# Design review: a minibinder for a YchJ-like protein

The target was a bacterial YchJ-like middle NTF2-like domain-containing protein.

Target sequence: MKDNTLCPCCSGNDYASCCLPILTDHALATTAELLMRSRYTAFVKQNTDHILRTWLAAKRPVSLNFDDHPVTWLGLVIHDTAQGGTKDNEGQVEFTATYIENGQLCSLKERSEFLKKDGLWYYDSGVCTVSTSKIERNSPCPCGSLKKFKKCCLNL

Starting binder: DELNEEVRRLLEEFAKKYGGPPEKFLEEAGGRPFTKEEIEEILNYLVSLNPAFSSIFRKLMERLRQ

Computed backbone of the complex, before any changes:
């Protein structure tokens, strides 16, 4: 059971050298994939300012609030990228984010579109597929706590 | 139809909570029913706002494809 020095985005790097700099300085997300990883990490950490700032203005909500429907984030897997490199102005990232919501294991697979505007990458939109499955009450909790689900995340 | 009414109700809820594009979807439709393509676009946008919506998103997308 390792501590949480690893970045939530599952890049395998430490948070301090992966998403944290980008959460502090938007310009450090030099690729669409880096921006996407930083947005996932911002959801994990409930950093609404980063989520809003990195959303394309025409698509941006006025505000975000996660307090009334918390989820337990479990991980991120990047499946594919198309363009989105340092010299590109458009990019796509296909990923799956996994989490616990309402006592269910949820997988959100999205192919996200990103645009570079004035030298900065922004999230534009995505097409999603969601699958859900039940978590057995007496099984080990998927969060990795080593507790039974019924004594851990089921009570959230 | 019932799907259209449910999507409109969700949009009104999300417009109140988050602002921005949910309000625009409602304004552009003006009262007419949403098309199938519009519903798909709306649902994809709403799930991007709040991952806790994903269970409802799955159910509504299944209804859309019937």
């Amino acid at each position: 059971m390792k501590d949480n020095t690893l970045c939530p985005c599952c890049s395998g790097n430490d948070y301090a050298s992966c998403c944290l700099p980008i959460l502090t300085d938007h310009a450090l997300a030099t690729t669409a994939e880096l921006l996407m990883r930083s947005r996932y990490t911002a959801f994990v950490k409930q950093n609404t300012d980063h989520i809003l700032r990195t959303w394309l203005a025409a698509k941006r909500p006025v505000s975000l609030n996660f307090d009334d429907h918390p989820v337990t984030w479990l991980g991120l897997v990047i499946h594919d990228t198309a363009q989105g490199g340092t010299k590109d102005n458009e990019g796509q990232v296909e990923f799956t984010a996994t989490y616990i919501e309402n006592g269910q294991l949820c997988s959100l697979k999205e192919r996200s579109e990103f645009l570079k505007k004035d030298g900065l990458w922004y999230y534009d939109s995505g097409v999603c597929t969601v699958s859900t499955s039940k978590i057995e009450r007496n099984s080990p909790c998927p969060c990795g706590s080593l507790k039974k689900f019924k004594k851990c995340c089921l009570n959230l | 139809d019932e799907l259209n009414e449910e999507v409109r109700r969700l949009l009104e809820e999300f417009a109140k909570k988050y602002g921005g594009p949910p309000e625009k979807f409602l304004e552009e439709a003006g009262g007419r029913p949403f098309t199938k393509e519009e519903i798909e676009e709306i649902l994809n946008y709403l799930v991007s706002l709040n991952p806790a919506f994903s269970s409802i998103f799955r159910k509504l997308m299944e209804r859309l494809r019937q």

All structures and binding outcomes were computed, and none was measured.

## 1. p.Tyr45Phe and p.Val47Phe

The predicted effect of p.Tyr45Phe with p.Val47Phe was a large reduction in binding relative to the starting design, which remained the incumbent. In binder helix 3, Tyr45 had rested on target Trp55 and hydrogen-bonded to the target Lys59 backbone, while Val47 touched target Cys128. The mutant could not be placed reliably, so neither the missing hydroxyl nor the added bulk could be singled out.

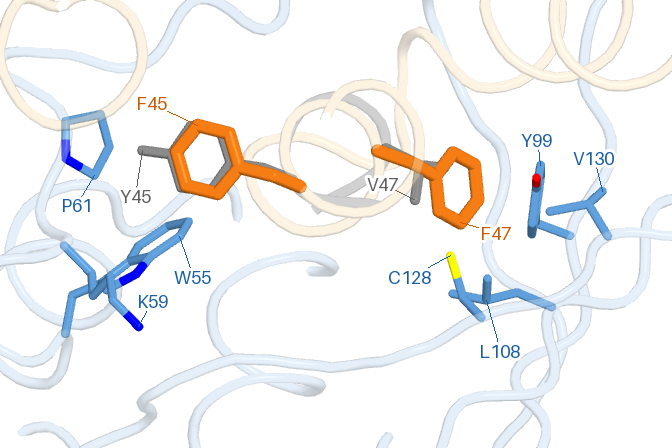
Changes p.Tyr45Phe and p.Val47Phe near target Trp55, Lys59 and Cys128, with old side chains gray, new ones orange and target residues blue. These views use one predicted model apiece and draw its polar contacts as dashes; some don't hold up in repeat predictions, and the text doesn't count them.

## 2. p.Tyr18Met, p.Tyr45Phe and p.Leu49Ile

Together, p.Tyr18Met, p.Tyr45Phe and p.Leu49Ile were predicted to destabilize the complex severely. Binder Tyr18, in helix 1, had paired its backbone with target Val62 and Ser63 and leaned on Leu64. Binder Leu49 had covered target Trp55 and Pro61. Again no dependable binding geometry emerged. Removal of the binder's Tyr45 hydroxyl was common to both mutants, but was never tested alone.

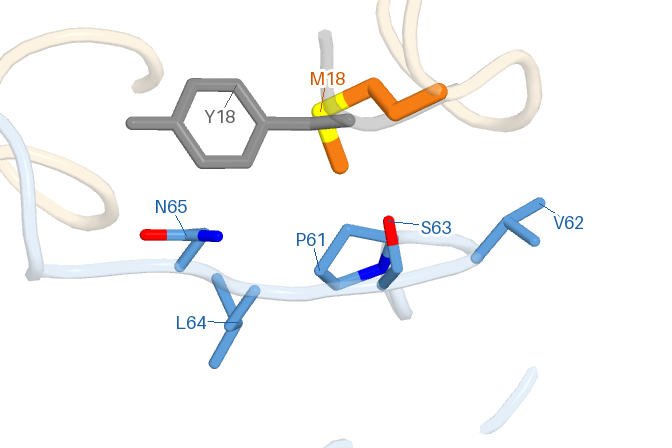
Change p.Tyr18Met, laid onto the earlier design's pose, beside target Val62, Ser63 and Leu64.

## 3. p.Phe53Tyr

After p.Phe53Tyr, the binder showed a predicted gain in affinity and became the incumbent. In the loop between binder helices 3 and 4, Phe53 had lacked a lasting contact, whereas tyrosine lay against target His69. Its polar tip may have suited that histidine. Binder Val47 also reached target Leu108 and Val130, and binder Ser48 reached target Tyr123, although some packing by binder Ala52, Ser54 and Phe57 lapsed.

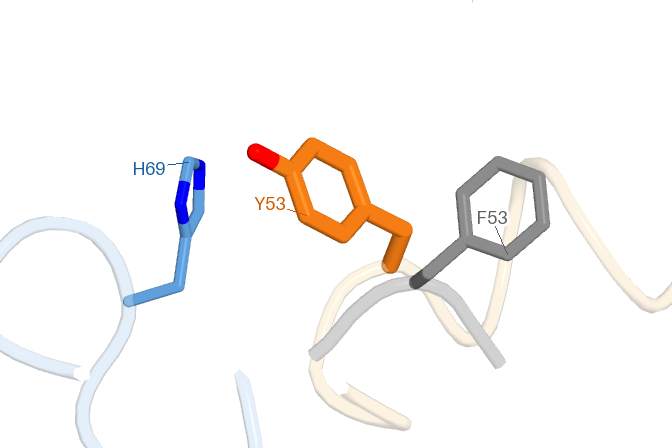
Change p.Phe53Tyr beside target His69.

## 4. p.Ser54His

With p.Ser54His, the binder was expected to bind far more loosely, and the incumbent stood. Ser54, in binder helix 4, had hydrogen-bonded to target Tyr99 and touched Cys106. Histidine packed against target Tyr99 and Val130 without a hydrogen bond, and binder Val47 and Ser48 lost their new contacts. In this setting, the larger ring may have unsettled helix 3.

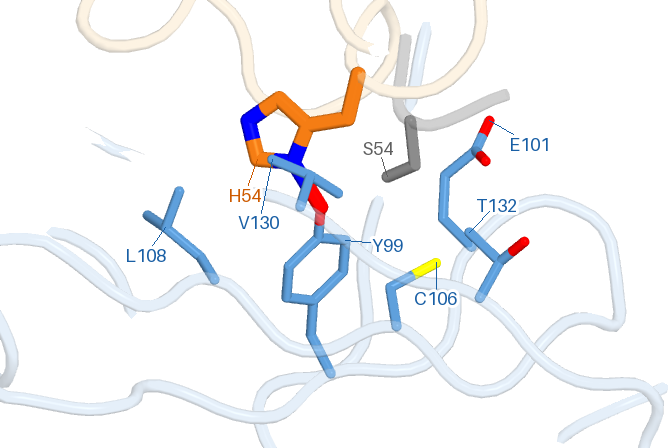
Change p.Ser54His among target Tyr99, Cys106 and Val130.

## 5. p.Glu2Ser, p.Pro21Tyr and p.Lys59Arg

Carrying p.Glu2Ser, p.Pro21Tyr and p.Lys59Arg, the modelled complex appeared more stable, and all three changes were kept. Binder positions 2 and 59 made no persistent target contact before or after. In helix 2, Tyr21 retained proline's contact with target Lys59, reached Ala58 and paired backbones with Arg60. Unlike proline, tyrosine has a backbone NH to donate. Binder Gly19 and Ser54 also gained backbone hydrogen bonds, to target Val62 and Glu101 respectively. Tyr21 was a plausible contributor, though it was not isolated here.

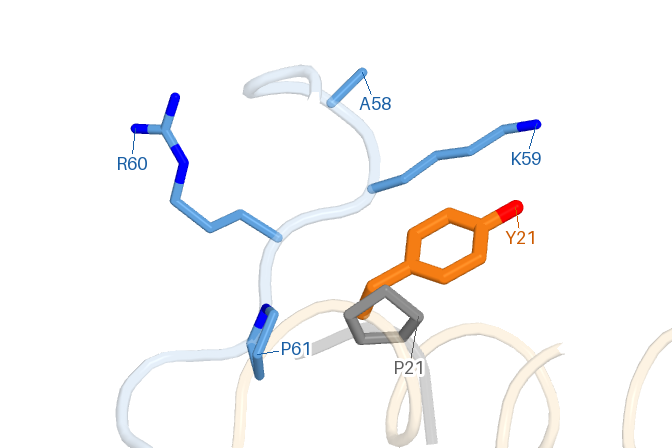
Change p.Pro21Tyr alongside target Ala58, Lys59 and Arg60.

## 6. p.Ser54Pro, p.Phe57Tyr and p.Arg58Glu

Given p.Ser54Pro, p.Phe57Tyr and p.Arg58Glu, the binder was predicted to engage the target much less readily, with no trustworthy placement. In the incumbent's helix 4, Ser54 hydrogen-bonded to target Tyr99 and Glu101, Phe57 and Arg58 lay on target Val130, and Arg58 bonded to target Thr132. Proline cannot donate hydrogen bonds and glutamate reverses arginine's charge, but the causes could not be separated.

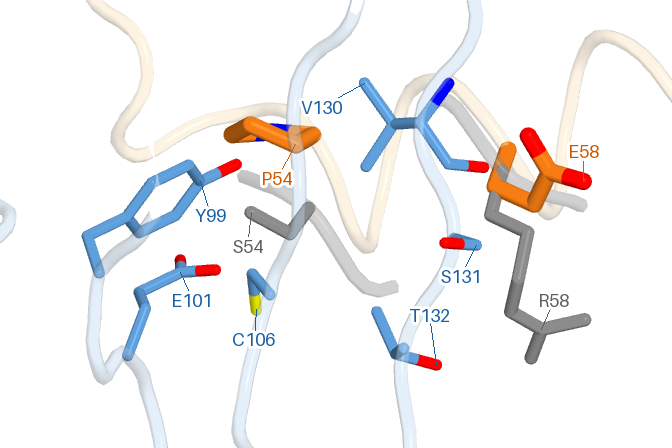
Changes p.Ser54Pro and p.Arg58Glu near target Tyr99, Glu101, Val130 and Thr132.

## 7. p.Ser54Asn

Judged against the incumbent, p.Ser54Asn reduced predicted binding. Asparagine kept the hydrogen bond to target Tyr99 and added one to the Ser131 backbone, but let go of Glu101. Binder Ser55 also lost its bond to target Gln104, and binder Phe57 left target Val130. The new partner apparently did not compensate.

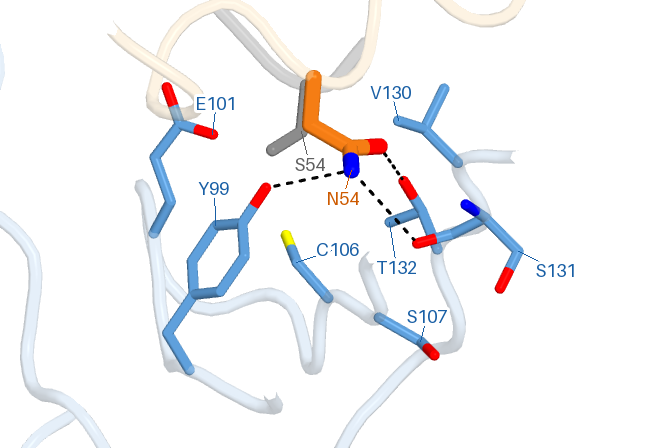
Change p.Ser54Asn among target Tyr99, Glu101 and Ser131.

## 8. p.Arg65Gln

The change p.Arg65Gln destabilized the computed complex. From the end of binder helix 4, Arg65 had hydrogen-bonded to the backbone of target Cys128. Glutamine, shorter and uncharged, found no stable partner, suggesting that arginine's reach mattered.

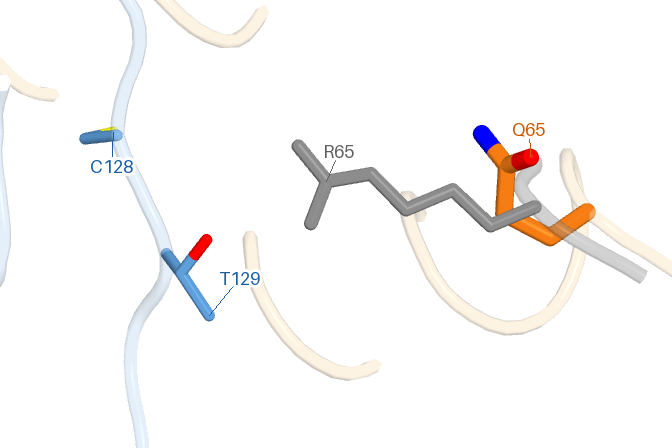
Change p.Arg65Gln near target Cys128 and Thr129.

## 9. p.Ser48Ala and p.Ser54His

After p.Ser48Ala and p.Ser54His, predicted affinity rose, and this mutant became the incumbent. Binder Ala48 kept serine's contacts with target Trp55 and Tyr123, an aromatic patch plausibly suited to a methyl group. Binder His54 gave up the bond to target Tyr99, but hydrogen-bonded to Glu101 and packed against Cys106 and Val130. Binder Pro51 and Phe57 regained packing, while Tyr18 and Gly19 shed some hydrogen bonding.

In mutant 4, the same histidine had not bonded to target Glu101. Ala48, the changes from mutant 5, or both may have let it settle differently.

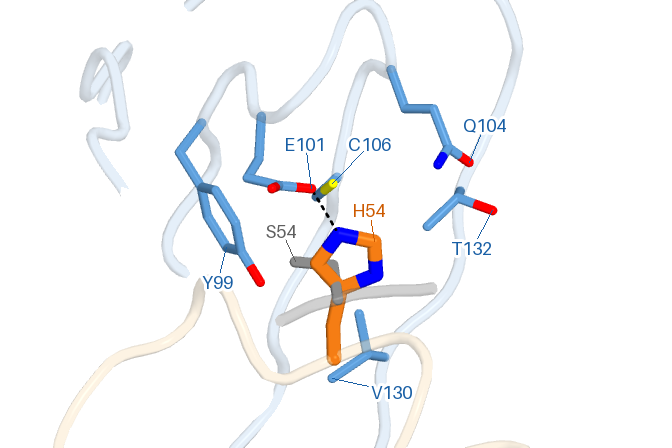
Change p.Ser54His among target Glu101, Cys106 and Val130.

## 10. p.Tyr21Thr

With p.Tyr21Thr, the binder was expected to hold far less tightly. Threonine still touched target Lys59 and hydrogen-bonded to its backbone, but the pairing with Arg60 disappeared, as did the bond from binder Arg58 to target Thr132. Since threonine also has a backbone NH, the tyrosine ring probably helped position the main chain.

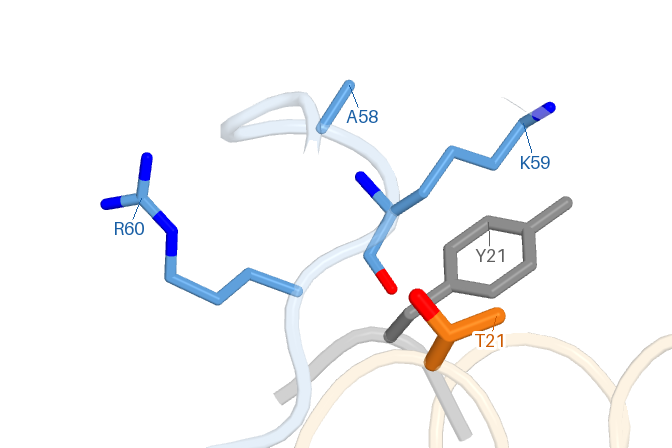
Change p.Tyr21Thr alongside target Lys59 and Arg60.

## 11. p.Lys17His and p.Leu49Phe

Bearing p.Lys17His and p.Leu49Phe, the modelled complex looked much less stable. Lys17, in binder helix 1, had formed a salt bridge with target Asp68, which the shorter, mostly neutral histidine only grazed. Binder Phe49 kept target Trp55 and Pro61 and added Leu64, while binder Tyr53 left target His69. Either the lost charge or crowding could have been responsible.

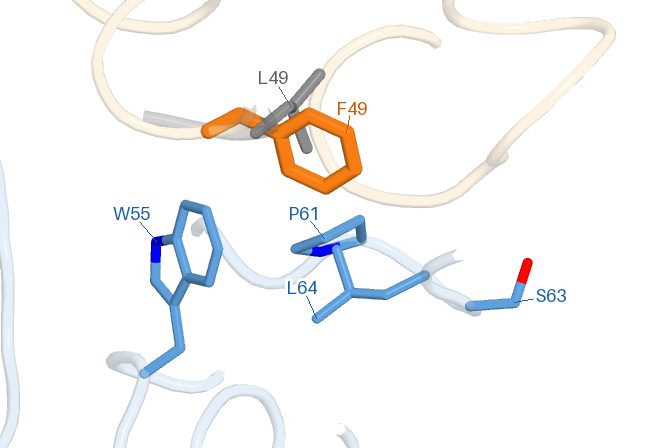
Change p.Leu49Phe against target Trp55, Pro61 and Leu64.

## 12. p.Tyr21Leu, p.Ala52Ser and p.Phe57Tyr

With p.Tyr21Leu, p.Ala52Ser and p.Phe57Tyr, the binder was predicted to bind far less readily. Leu21, like threonine, kept target Lys59 but lost the pairing with Arg60. In the binder loop, Ser52 retained alanine's contact with target Glu101 but dropped His69. Binder Tyr57 kept its packing and added a hydrogen bond to the target Cys128 backbone, which did not rescue the combination.

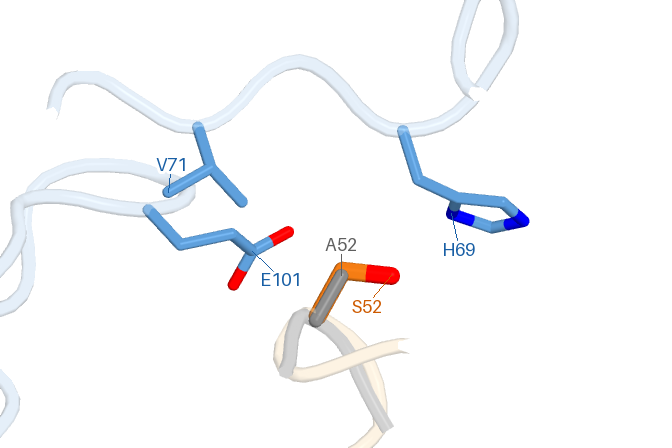
Change p.Ala52Ser near target His69 and Glu101.

## 13. p.Ala52Val and p.Arg58His

The computed effect of p.Ala52Val with p.Arg58His was a steep reduction in binding. Binder Val52 touched target His69 and Glu101 as alanine had, though binder His54 stopped packing on that glutamate. Binder His58 merely brushed target Val130, forfeiting arginine's hydrogen bonds to its backbone and to Thr132. Lost reach was the likelier cause, but crowding by valine could not be excluded.

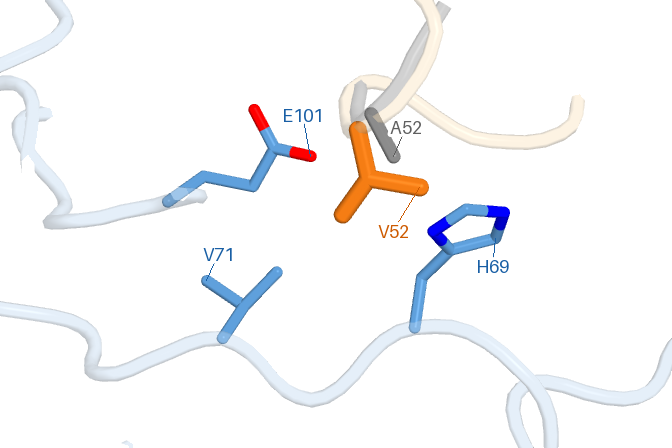
Change p.Ala52Val near target His69, Val71 and Glu101.

## 14. p.Pro51Trp

The change p.Pro51Trp was predicted to destabilize the complex greatly. Pro51, in the binder loop, had nestled against target Val71, Trp73 and Tyr99. Tryptophan kept Trp73 and the backbone hydrogen bond to Tyr99, and reached toward target Tyr40, Phe43, Ala97 and Leu108. It gave up packing on Val71 and Tyr99, however, and binder Ala52 left target Glu101. Proline's compact, rigid ring probably shaped the loop better.

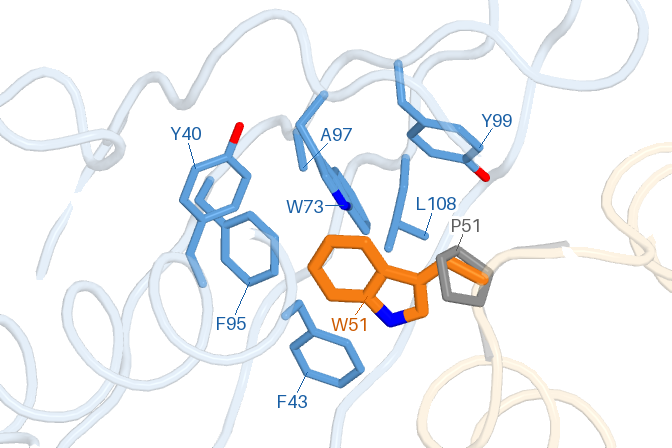
Change p.Pro51Trp among target Tyr40, Phe43, Trp73, Tyr99 and Leu108.

## 15. p.Ala48Arg and p.Phe57Met

After p.Ala48Arg and p.Phe57Met, the binder showed a large predicted loss in affinity. Arg48 left target Trp55, forming a salt bridge with Glu110 and hydrogen bonds to Tyr123 and the Gly126 backbone. Binder Met57 lost phenylalanine's hold on target Cys128 and Val130. The bonds from binder Pro51 to target Tyr99 and from binder His54 to target Glu101 also vanished. The new polar contacts apparently could not offset these losses.

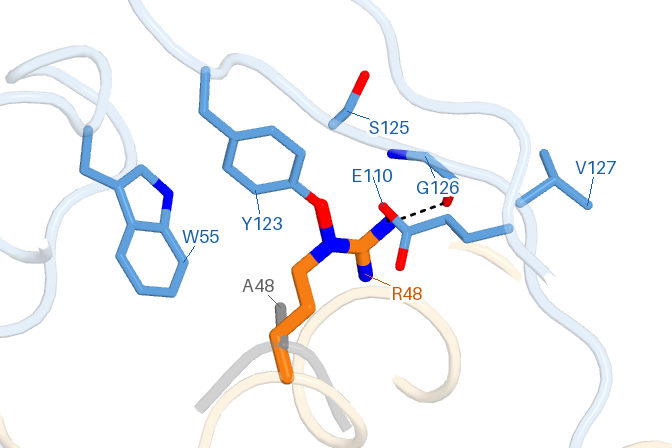
Change p.Ala48Arg among target Trp55, Glu110, Tyr123 and Gly126.

## 16. p.Gly20Met and p.Asn50Asp

With p.Gly20Met and p.Asn50Asp, the binder was expected to bind far more loosely, and its position was uncertain. Both sites lay in binder loops. Gly20 had skimmed target Arg60 to Val62, while Asn50 packed on target Phe66 and hydrogen-bonded to the His69 backbone. Methionine may have strained a turn, or aspartate may have lacked a needed hydrogen-bond donor.

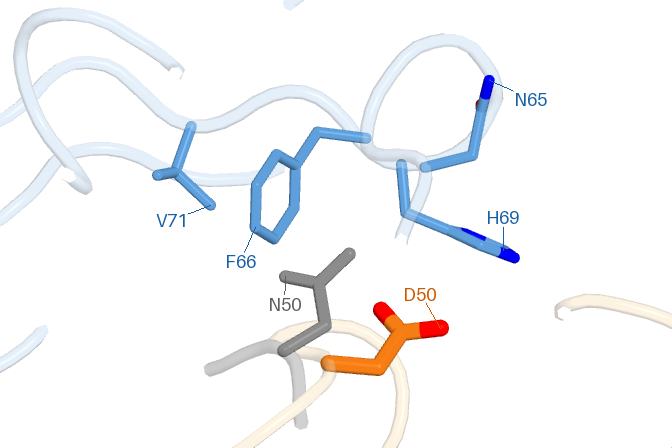
Change p.Asn50Asp, laid onto the earlier design's pose, near target Phe66 and His69.

## The resulting design

Mutant 9 was the best overall, with a confidently modelled interface and far better predicted binding than the start. It carried p.Glu2Ser, p.Pro21Tyr, p.Ser48Ala, p.Phe53Tyr, p.Ser54His and p.Lys59Arg.

Final binder: DSLNEEVRRLLEEFAKKYGGYPEKFLEEAGGRPFTKEEIEEILNYLVALNPAYHSIFRRLMERLRQ

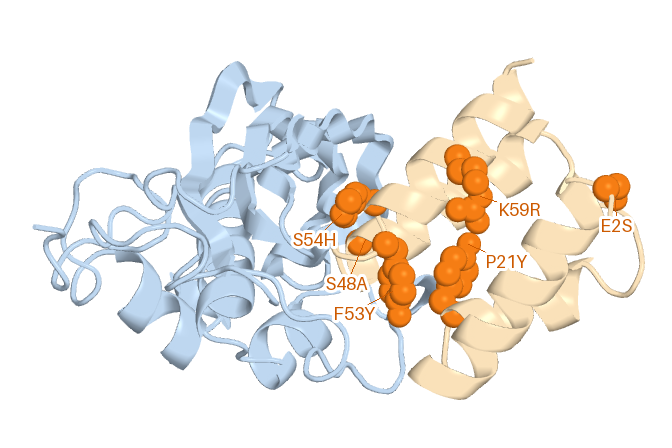
The whole final complex, with the target pale blue, the binder pale orange and side chains that differ from the start as orange spheres.

## What the predictions favored

Along the target's loop from Trp55 to Asp68, the predictions favored backbone pairing through binder Tyr18 and Tyr21, and a long positive side chain at binder position 17. Target Trp55 was covered by binder Tyr45, a small Ala48 and an aliphatic Leu49.

At the centre, they favored a compact binder loop: Asn50 by target Phe66, Pro51 against target Trp73 and Tyr99, and Ala52 and Tyr53 beside target His69. Across the target's strands, they favored nonpolar binder Val47 and Phe57, long arginines at binder positions 58 and 65, and histidine at 54 when it could bond to target Glu101.

The clearest changes to avoid, each tested alone, were p.Tyr21Thr, p.Pro51Trp, p.Ser54Asn and p.Arg65Gln. Most other preferences rested on combined changes and were less certain. Extra bulk or new polar contacts generally brought no predicted benefit when existing packing and hydrogen bonds were lost.